The binder covers a surface of helix, strands and loops on a DUF3489 domain-containing protein from Alphaproteobacteria. It is an antibody Fv with a heavy chain (HC) and a light chain (LC). Every structure and every effect on binding described here is computed, not measured.

Target: MSQMQKTETKMEPIRSEKIAAPRAGSKQAKLVAMLSRKNGITISKASEALGWQNHTTSATMTGLRKRGYEIERVDRDNKENIYVIRGETNASN

Starting design: VH: QVQLVQSGGGLVKPGGSLRLSCAASGFIFMFAEMSWIRQAPGKGLEWVSDITWNEEEIEYADFVKGRLTISRDNVKNSMYLHMNSLRVEDTAVYYCARSSLSSDVWGQGTLVTVSA VL: EIVMTQSPGTLSLSPGETATLSCRASQMVEKYGLAWYQQRRGQAPRLLIYGASKRATDTPDRFRGSGSGTDFILTISRLEPEDFAVYYCQYSEEDTITFGQGTKLEIK

Predicted starting complex, target first:
């Protein structure tokens, strides 16, 4: 019998560490808020609201992903993609 | 487990006030957009209000007319609906919900009855 | 103001059949804001379909959403007893969230 019985033992859900939120009032915090709406936001609309170029917004979202934010891209036919944070994102370490 | 637990409902007279509470566990509350939805007895779902994680974006349905105030406490993982100047037509089950793109979490509902 | 109108109001079917539920918007809407919710008797609603056609977490394969523009359909194949419930469509955009009035799917 070569199979290892990894336990069915109920592991307690790992308590997530809080992801460090951006400072209140910062443009990064405003971006997180816009991404956190159910329907998210496009890069163009986020950039307009923040006074950023689109590549700045995109690069900032890359940084947020590295900090543990789970940002999903919603592809649309013949329309700009929407980006949205999934509310169940956990971060640890 | 992912959970929203509600409290604070009851019977009040027209013009009265009530505070509903919604306590969250099992997900990262501080990142979630939170909502209140109500359902009058035997009727459909009606959106009441939304609030973003940092309270910078708050939206209310038109019928609220400043009578209901949504708030959240990200330290206590809780959301509130402060209800004032209640009318008989506000009688409903009130649900708190976390909305995300591909999933949702709902509380069990809290009955508010406004009756003379 | 966008109004979502569902039809039929009540649909009576037997387990194993296919249900077709309609949701019509009062004006053109974007698919990404269109969702379907199920509410079983005595329970809170739950999300079934988002983006008009994408299944939410844990939504069974037999639930299929389709449509665009003003006309949207929820199809439920091989009805199971737990599928007899009320179904709501919802449209959401920026500052507006609107539910349809619901379709009750009841056992014949």
């Amino acid at each position: 019998m070569s199979q290892m019985q990894k336990t069915e033992t109920k592991m307690e859900p790992i308590r997530s560490e809080k992801i460090a939120a951006p400072r209140a009032g910062s443009k990064q915090a405003k971006l997180v808020a816009m991404l956190s709406r159910k329907n998210g936001i496009t890069i163009s609309k986020a950039s307009e609201a923040l006074g950023w170029q689109n590549h700045t917004t995109s690069a900032t979202m890359t940084g947020l992903r590295k900090r543990g934010y789970e940002i999903e891209r919603v592809d649309r036919d013949n329309k700009e993609n929407i980006y949205v944070i999934r509310g169940e994102t956990n971060a640890s370490n | 487990q992912v959970q929203l637990v509600q409290s604070g409902g009851g019977l009040v007279k027209p013009g009265g006030s009530l505070r509903l509470s919604c306590a969250a566990s099992g997900f990262i509350f501080m990142f979630a957009e939170m909502s209140w939805i109500r359902q009058a007895p035997g009727k459909g779902l009606e959106w009441v209000s939304d609030i973003t994680w940092n309270e910078e974006e708050i939206e209310y349905a038109d019928f609220v007319k400043g009578r209901l105030t949504i708030s959240r406490d990200n330290v206590k993982n809780s959301m509130y609906l402060h209800m004032n100047s209640l009318r008989v037509e506000d009688t409903a089950v009130y649900y708190c919900a976390r909305s995300s793109l591909s999933s949702d979490v709902w509380g069990q509902g809290t009955l508010v009855t406004v009756s003379a | 103001e966008i109004v979502m109108t569902q039809s039929p109001g009540t649909l009576s079917l037997s387990p194993g059949e296919t249900a077709t539920l309609s949701c019509r918007a009062s004006q053109m809407v974007e698919k990404y804001g269109l969702a379907w919710y199920q509410q079983r008797r005595g329970q809170a609603p739950r999300l079934l379909i988002y983006g008009a056609s994408k299944r939410a977490t844990d939504t069974p394969d037999r639930f299929r959403g389709s449509g665009s523009g003003t006309d949207f359909i929820l199809t439920i194949s091989r009805l199971e007893p737990e599928d007899f419930a009320v179904y709501y469509c919802q449209y959401s955009e920026e500052d507006t969230i609107t539910f349809g009035q619901g379709t009750k799917l009841e056992i014949k």

Numbering is sequential along each chain. Binder residues are marked HC or LC, and unmarked residues belong to the target.

## Variant 1: LC 50

With histidine in place of LC Tyr50, the modelled interface is essentially unchanged. Neither ring makes steady contact with the target from this framework position, and the starting design remains the running best.

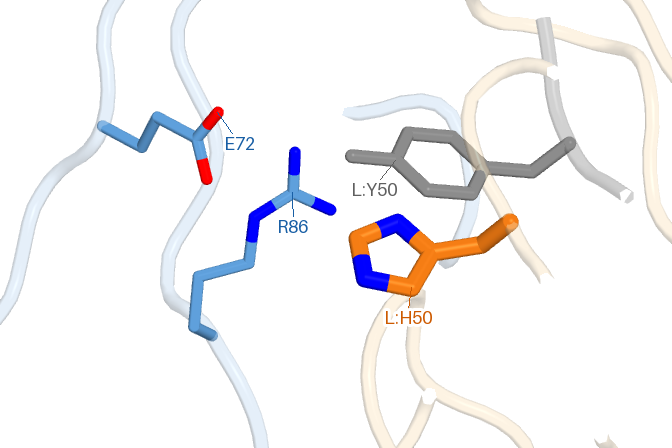
Histidine in place of LC Tyr50 near Glu72 and Arg86, with the old side chain gray, the new one orange and target residues blue. Only one of the repeated predictions is pictured each time, with dashes for its possible hydrogen bonds; a bond that most other predictions lack is treated as absent in the text.

## Variant 2: HC 52

Serine in place of HC Thr52 is expected to leave affinity about the same. The smaller side chain loses threonine's packing against Arg37, while LC Ser92 gains contact with Lys38, perhaps in compensation. Threonine stays.

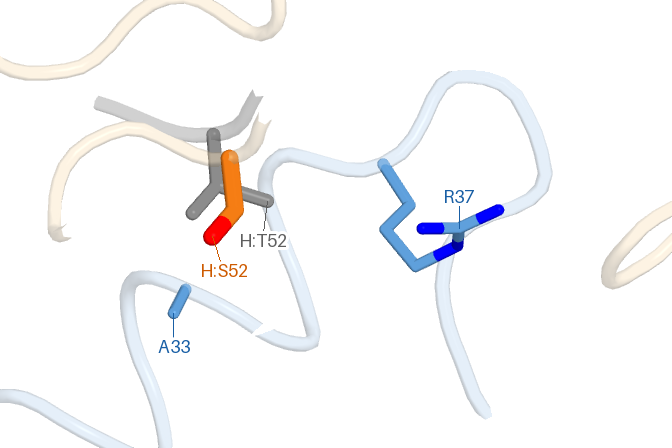
Serine in place of HC Thr52, with Ala33 and Arg37.

## Variant 3: HC 59

Glycine in place of HC Glu59 makes little difference to the modelled interface. The glutamate only grazes Arg37, so removing it probably sacrifices little. The substitution is not kept.

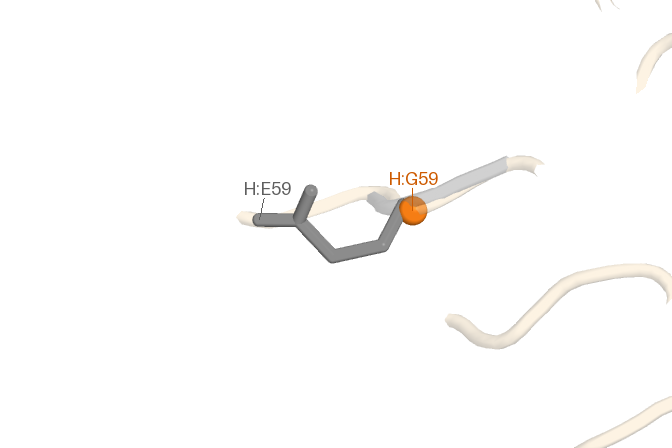
Glycine in place of HC Glu59, with the old binder overlaid on the new pose and no target residue near enough to draw.

## Variant 4: HC 33 and 98

Lysine in place of HC Glu33, together with histidine in place of HC Arg98, is expected to reduce affinity. The glutamate had rested against Arg37 and hydrogen-bonded to the Lys38 backbone, and the arginine had formed a salt bridge with Glu88. The variant cannot be placed reliably and is dropped. Positive charge beside a basic loop and a lost salt bridge are both plausible causes.

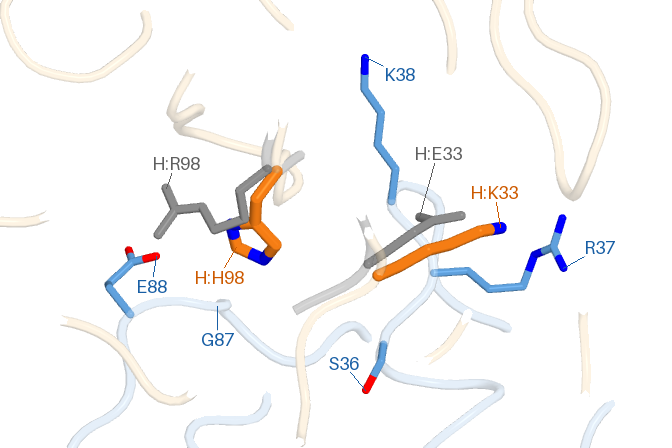
Lysine in place of HC Glu33 and histidine in place of HC Arg98, overlaid on the earlier pose near Arg37, Lys38 and Glu88.

## Variant 5: HC 28

The modelled interface improves with phenylalanine in place of HC Ile28. Isoleucine in this CDR-H1 position lay against Thr89 and Asn90, whereas the ring meets Ala21, Asn90 and Ala91, apparently bridging segments far apart in sequence. The pose shifts, and LC Tyr32 trades its packing on Arg76 for a hydrogen bond to the Asn39 backbone. This becomes the running best.

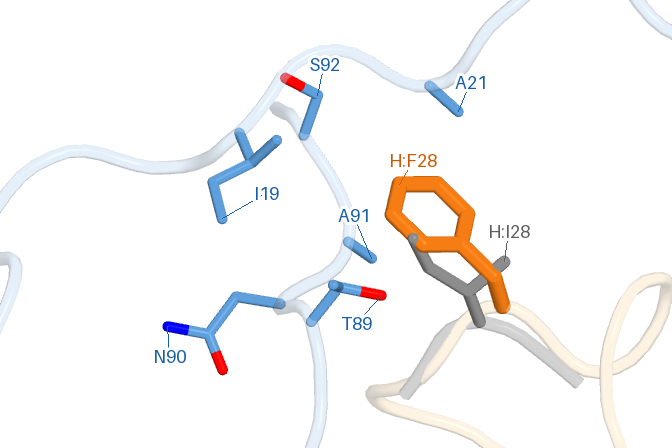
Phenylalanine in place of HC Ile28 near Ala21, Thr89, Asn90 and Ala91, with the old binder overlaid on the new pose.

## Variant 6: LC 50

Histidine in place of LC Tyr50, now in the shifted pose, is expected to give a much weaker binder. Here the tyrosine hydrogen-bonds to Arg86, a reach the shorter histidine may lack, and no dependable pose emerges. A substitution that was neutral earlier seems costly once the residue has a partner, so tyrosine is retained.

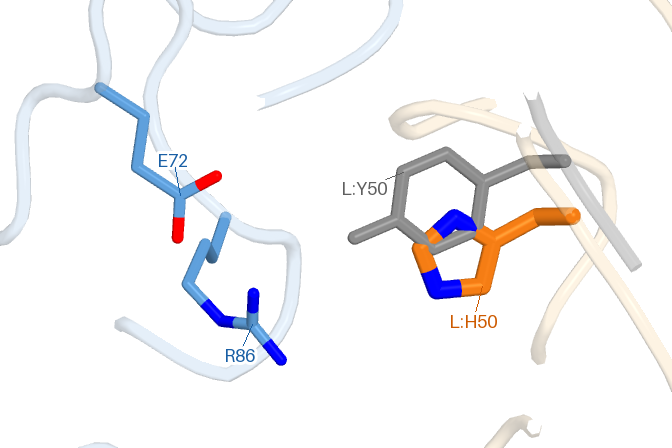
Histidine in place of LC Tyr50, with Glu72 and Arg86.

## Variant 7: HC 100 and 101

With alanine in place of HC Ser100 and arginine in place of HC Leu101, the modelled interface deteriorates sharply. In CDR-H3, the serine had only brushed Lys38 and Gly87, while the leucine packed against Val84. The new pose is uncertain, but a charged group on that nonpolar patch is the likelier problem. Both substitutions are discarded.

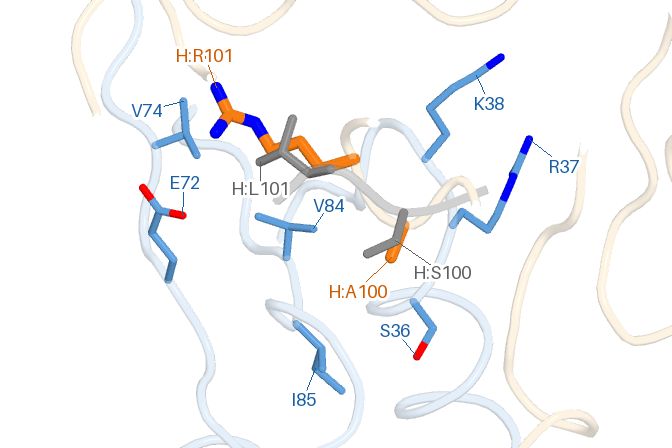
Arginine in place of HC Leu101 and alanine in place of HC Ser100, near Lys38, Val74 and Val84.

## Variant 8: LC 92

Glutamate in place of LC Ser92 is expected to reduce affinity. The serine sits against Lys38 and hydrogen-bonds to Asn39, and the variant yields no trustworthy pose. An acid might seem to suit the lysine, but there may be room only for a small side chain. Serine stays.

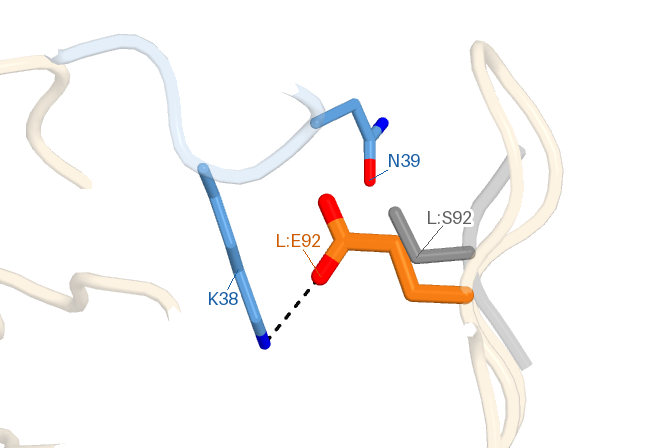
Glutamate in place of LC Ser92, with Lys38 and Asn39.

## Variant 9: HC 30 and 100, LC 93

Glutamine in place of HC Met30, alanine in place of HC Ser100 and serine in place of LC Glu93 are together expected to enhance affinity. The glutamine gives up methionine's glancing contacts with Ala21, Pro22 and Ala24, and the alanine still just brushes Lys38. LC Ser93 forms a backbone hydrogen bond with Asn39, which the glutamate only grazed, and HC Asp50 gains a salt bridge with Lys38.

A closer fit to this loop may explain the gain, though no single substitution can be credited. All three are carried forward, and the tolerated alanine adds to suspicion of the arginine in variant 7.

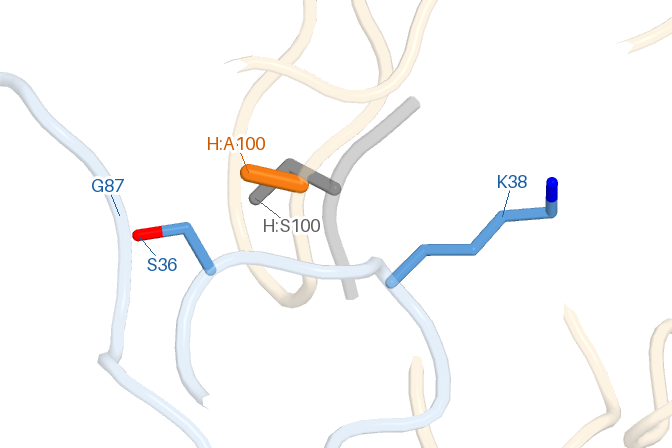
Alanine in place of HC Ser100, with Ser36, Lys38 and Gly87.

## Variant 10: LC 33

Phenylalanine in place of LC Gly33 is expected to make a stronger binder. Glycine had no steady contact, whereas the ring packs against Asn39 and Ile82, probably filling vacant space beside CDR-L1. Neighbouring LC Tyr32 regains Arg76 and hydrogen-bonds to the Asp77 backbone, and LC Ser92 adds a backbone hydrogen bond with Asn39. The running best takes on the phenylalanine.

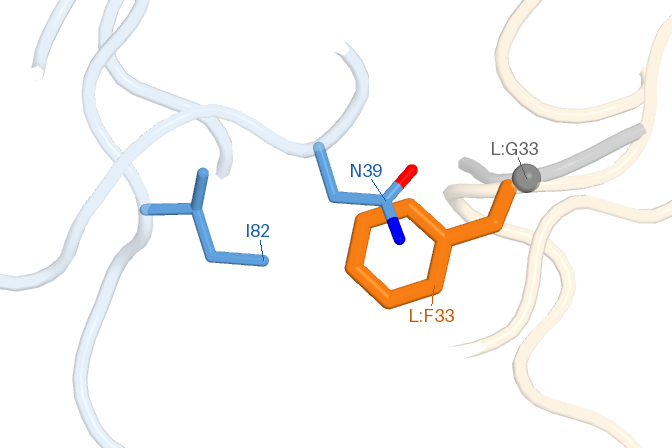
Phenylalanine in place of LC Gly33, with Asn39 and Ile82.

## Variant 11: HC 101

The modelled interface deteriorates with isoleucine in place of HC Leu101. Both residues pack against Val84 and share a backbone-to-backbone hydrogen bond with Lys38, and HC Arg98 and HC Asp104 even gain contacts with Gly87. The contacts do not explain the decline, though branching nearer the backbone may fit less well. Leucine is kept.

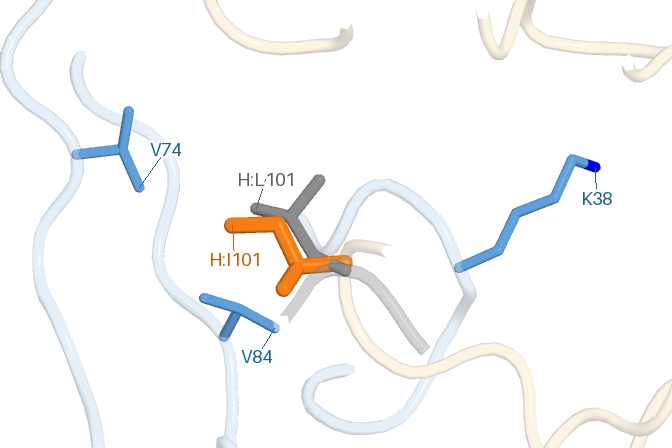
Isoleucine in place of HC Leu101, with Lys38, Val74 and Val84.

## Variant 12: HC 26 and 27, LC 33

Glutamine in place of HC Gly26, asparagine in place of HC Phe27 and valine in place of LC Phe33 are expected to reduce affinity greatly. The two HC positions have at most marginal target contact before or after. The valine loses the ring's packing on Ile82 and only skims Asn39. The pose shifts, parting HC Phe28 from Ala21 and LC Tyr32 from Asp77. Lost packing or a reshaped CDR-H1 could be responsible, and the variant is set aside.

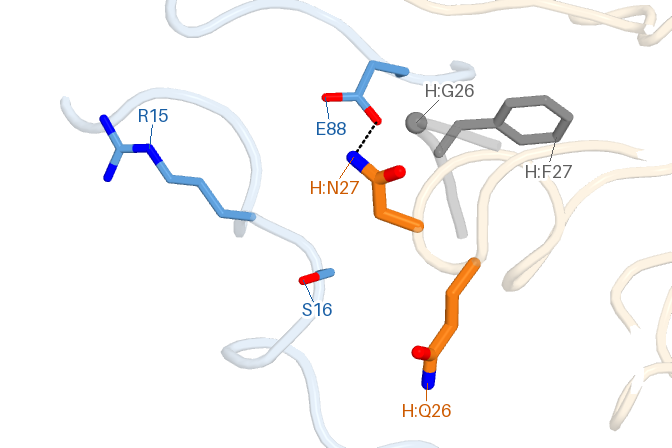
Asparagine in place of HC Phe27 and glutamine in place of HC Gly26 near Arg15, Ser16 and Glu88, with the old binder overlaid on the new pose.

## Variant 13: LC 30

With glutamine in place of LC Glu30, the design is expected to be a far weaker binder. Glutamate forms salt bridges with Arg76 and Lys79, which the similarly sized but neutral glutamine hardly reaches. Hydrogen bonds from LC Tyr32 to Asp77 and from LC Glu94 to Lys38 also disappear. The negative charge appears to anchor this edge of the interface, and it stays.

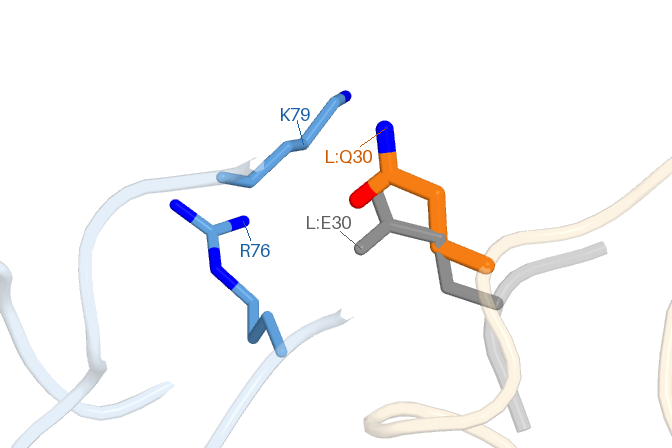
Glutamine in place of LC Glu30, with Arg76 and Lys79.

## Variant 14: HC 28 and 53, LC 33

Histidine in place of HC Phe28, histidine in place of HC Trp53 and serine in place of LC Phe33 make the modelled interface deteriorate markedly. HC His28 keeps Ala21 and adds Thr89 and Ala91, but HC His53 retains only Ala33 from tryptophan's contacts with Ala33, Met34 and Arg37. LC Ser33 reaches neither Asn39 nor Ile82, and the pose shifts. Reduced aromatic bulk is a plausible cause, though the effects cannot be separated. None of these is kept.

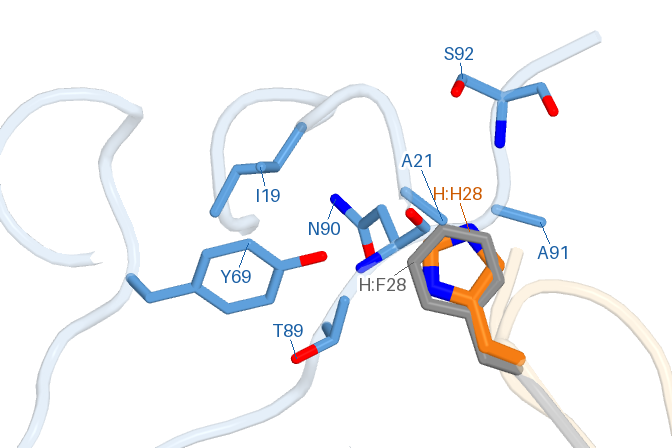
Histidine in place of HC Phe28, near Ala21, Thr89 and Ala91.

## Variant 15: HC 33

Glutamine in place of HC Glu33 is expected to enhance affinity. It gives up salt bridges with Arg37 and Lys38 but keeps the packing on Lys38 and the hydrogen bond to its backbone. Elsewhere, HC Ser102 gains a hydrogen bond to Glu72 and LC Thr57 one to Arg86, while LC Lys54 loses its salt bridge with Glu72. A neutral amide may be cheaper to bury here than a charge, which would also fit the result with lysine in variant 4. This is the new running best.

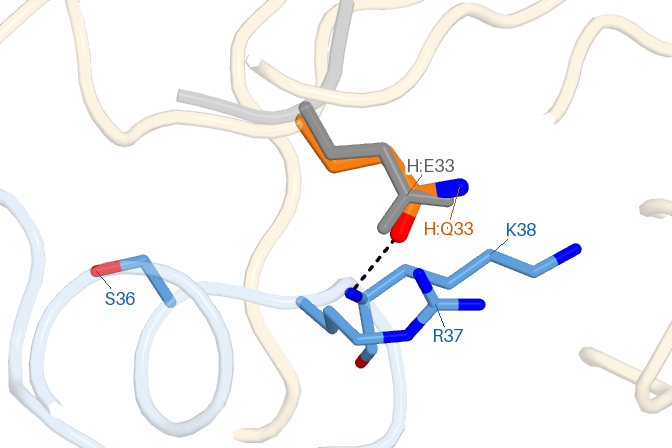
Glutamine in place of HC Glu33, with Ser36, Arg37 and Lys38.

## Variant 16: HC 99, LC 95

With leucine in place of HC Ser99 and lysine in place of LC Asp95, the modelled interface improves. Both positions only graze Lys38 before and after, so their own contacts do not account for it. The effect may be indirect: HC Gln33 gains a backbone hydrogen bond with Ser36 and packs against Arg37, while HC Asp50 exchanges its salt bridge with Lys38 for packing. Both substitutions are kept.

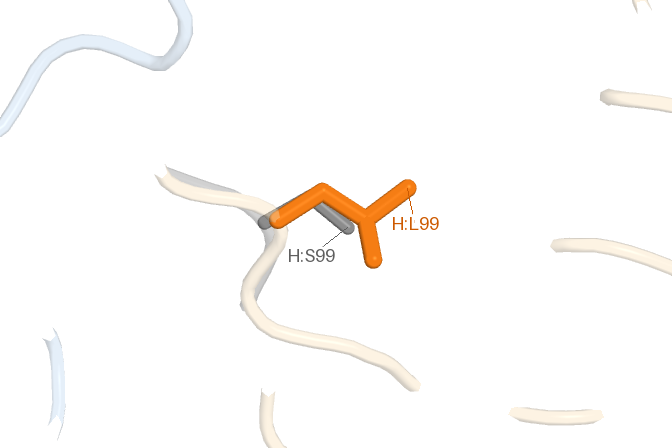
Leucine in place of HC Ser99, with no target residue near enough to draw.

## The resulting design

Variant 16 is the best overall. It has a confidently modelled interface and is expected to be a much stronger binder than the starting design. It carries Phe28, Gln30, Gln33, Leu99 and Ala100 in the HC, and Phe33, Ser93 and Lys95 in the LC.

Final design: VH: QVQLVQSGGGLVKPGGSLRLSCAASGFFFQFAQMSWIRQAPGKGLEWVSDITWNEEEIEYADFVKGRLTISRDNVKNSMYLHMNSLRVEDTAVYYCARLALSSDVWGQGTLVTVSA VL: EIVMTQSPGTLSLSPGETATLSCRASQMVEKYFLAWYQQRRGQAPRLLIYGASKRATDTPDRFRGSGSGTDFILTISRLEPEDFAVYYCQYSSEKTITFGQGTKLEIK

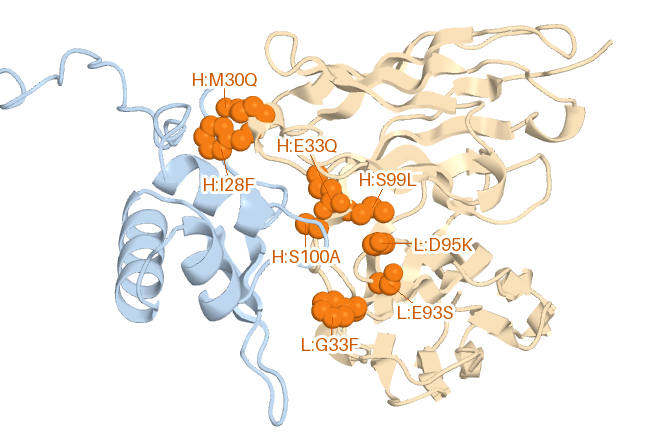
The whole final complex, with the target pale blue, the binder pale orange and side chains that differ from the start as orange spheres.

## What this target favors

The predictions favor a close, hydrogen-bonded fit around the Arg37–Lys38–Asn39 loop, with neutral glutamine at HC 33, small serines at LC 92 and 93, and the backbone of HC 101. Acids belong at particular sites: LC Glu30 facing Arg76 and Lys79 is strongly preferred to its amide, and HC Glu57 pairs with Arg37, although it was never varied.

Around this centre, the models favor aromatic packing. HC Phe28 lies between the Ile19–Ala21 segment and Thr89 and Ala91, HC Phe31 and HC Trp53 cover the helix near Ala33, and LC Phe33 rests on Asn39 and Ile82. Leucine at HC 101 suits Val74 and Val84, while LC Tyr50 and HC Ser102 supply hydroxyls to the Glu72 and Arg86 patch.

The predictions argue against isoleucine at HC 101, glutamate at LC 92, and histidine at LC 50 once the tyrosine is engaged. With less certainty, since they came in combinations, they also disfavor positive charge at HC 33 or 101 and smaller side chains at LC 33 or HC 53. Although the surface is rich in basic residues, an added acid is no guarantee of better predicted affinity.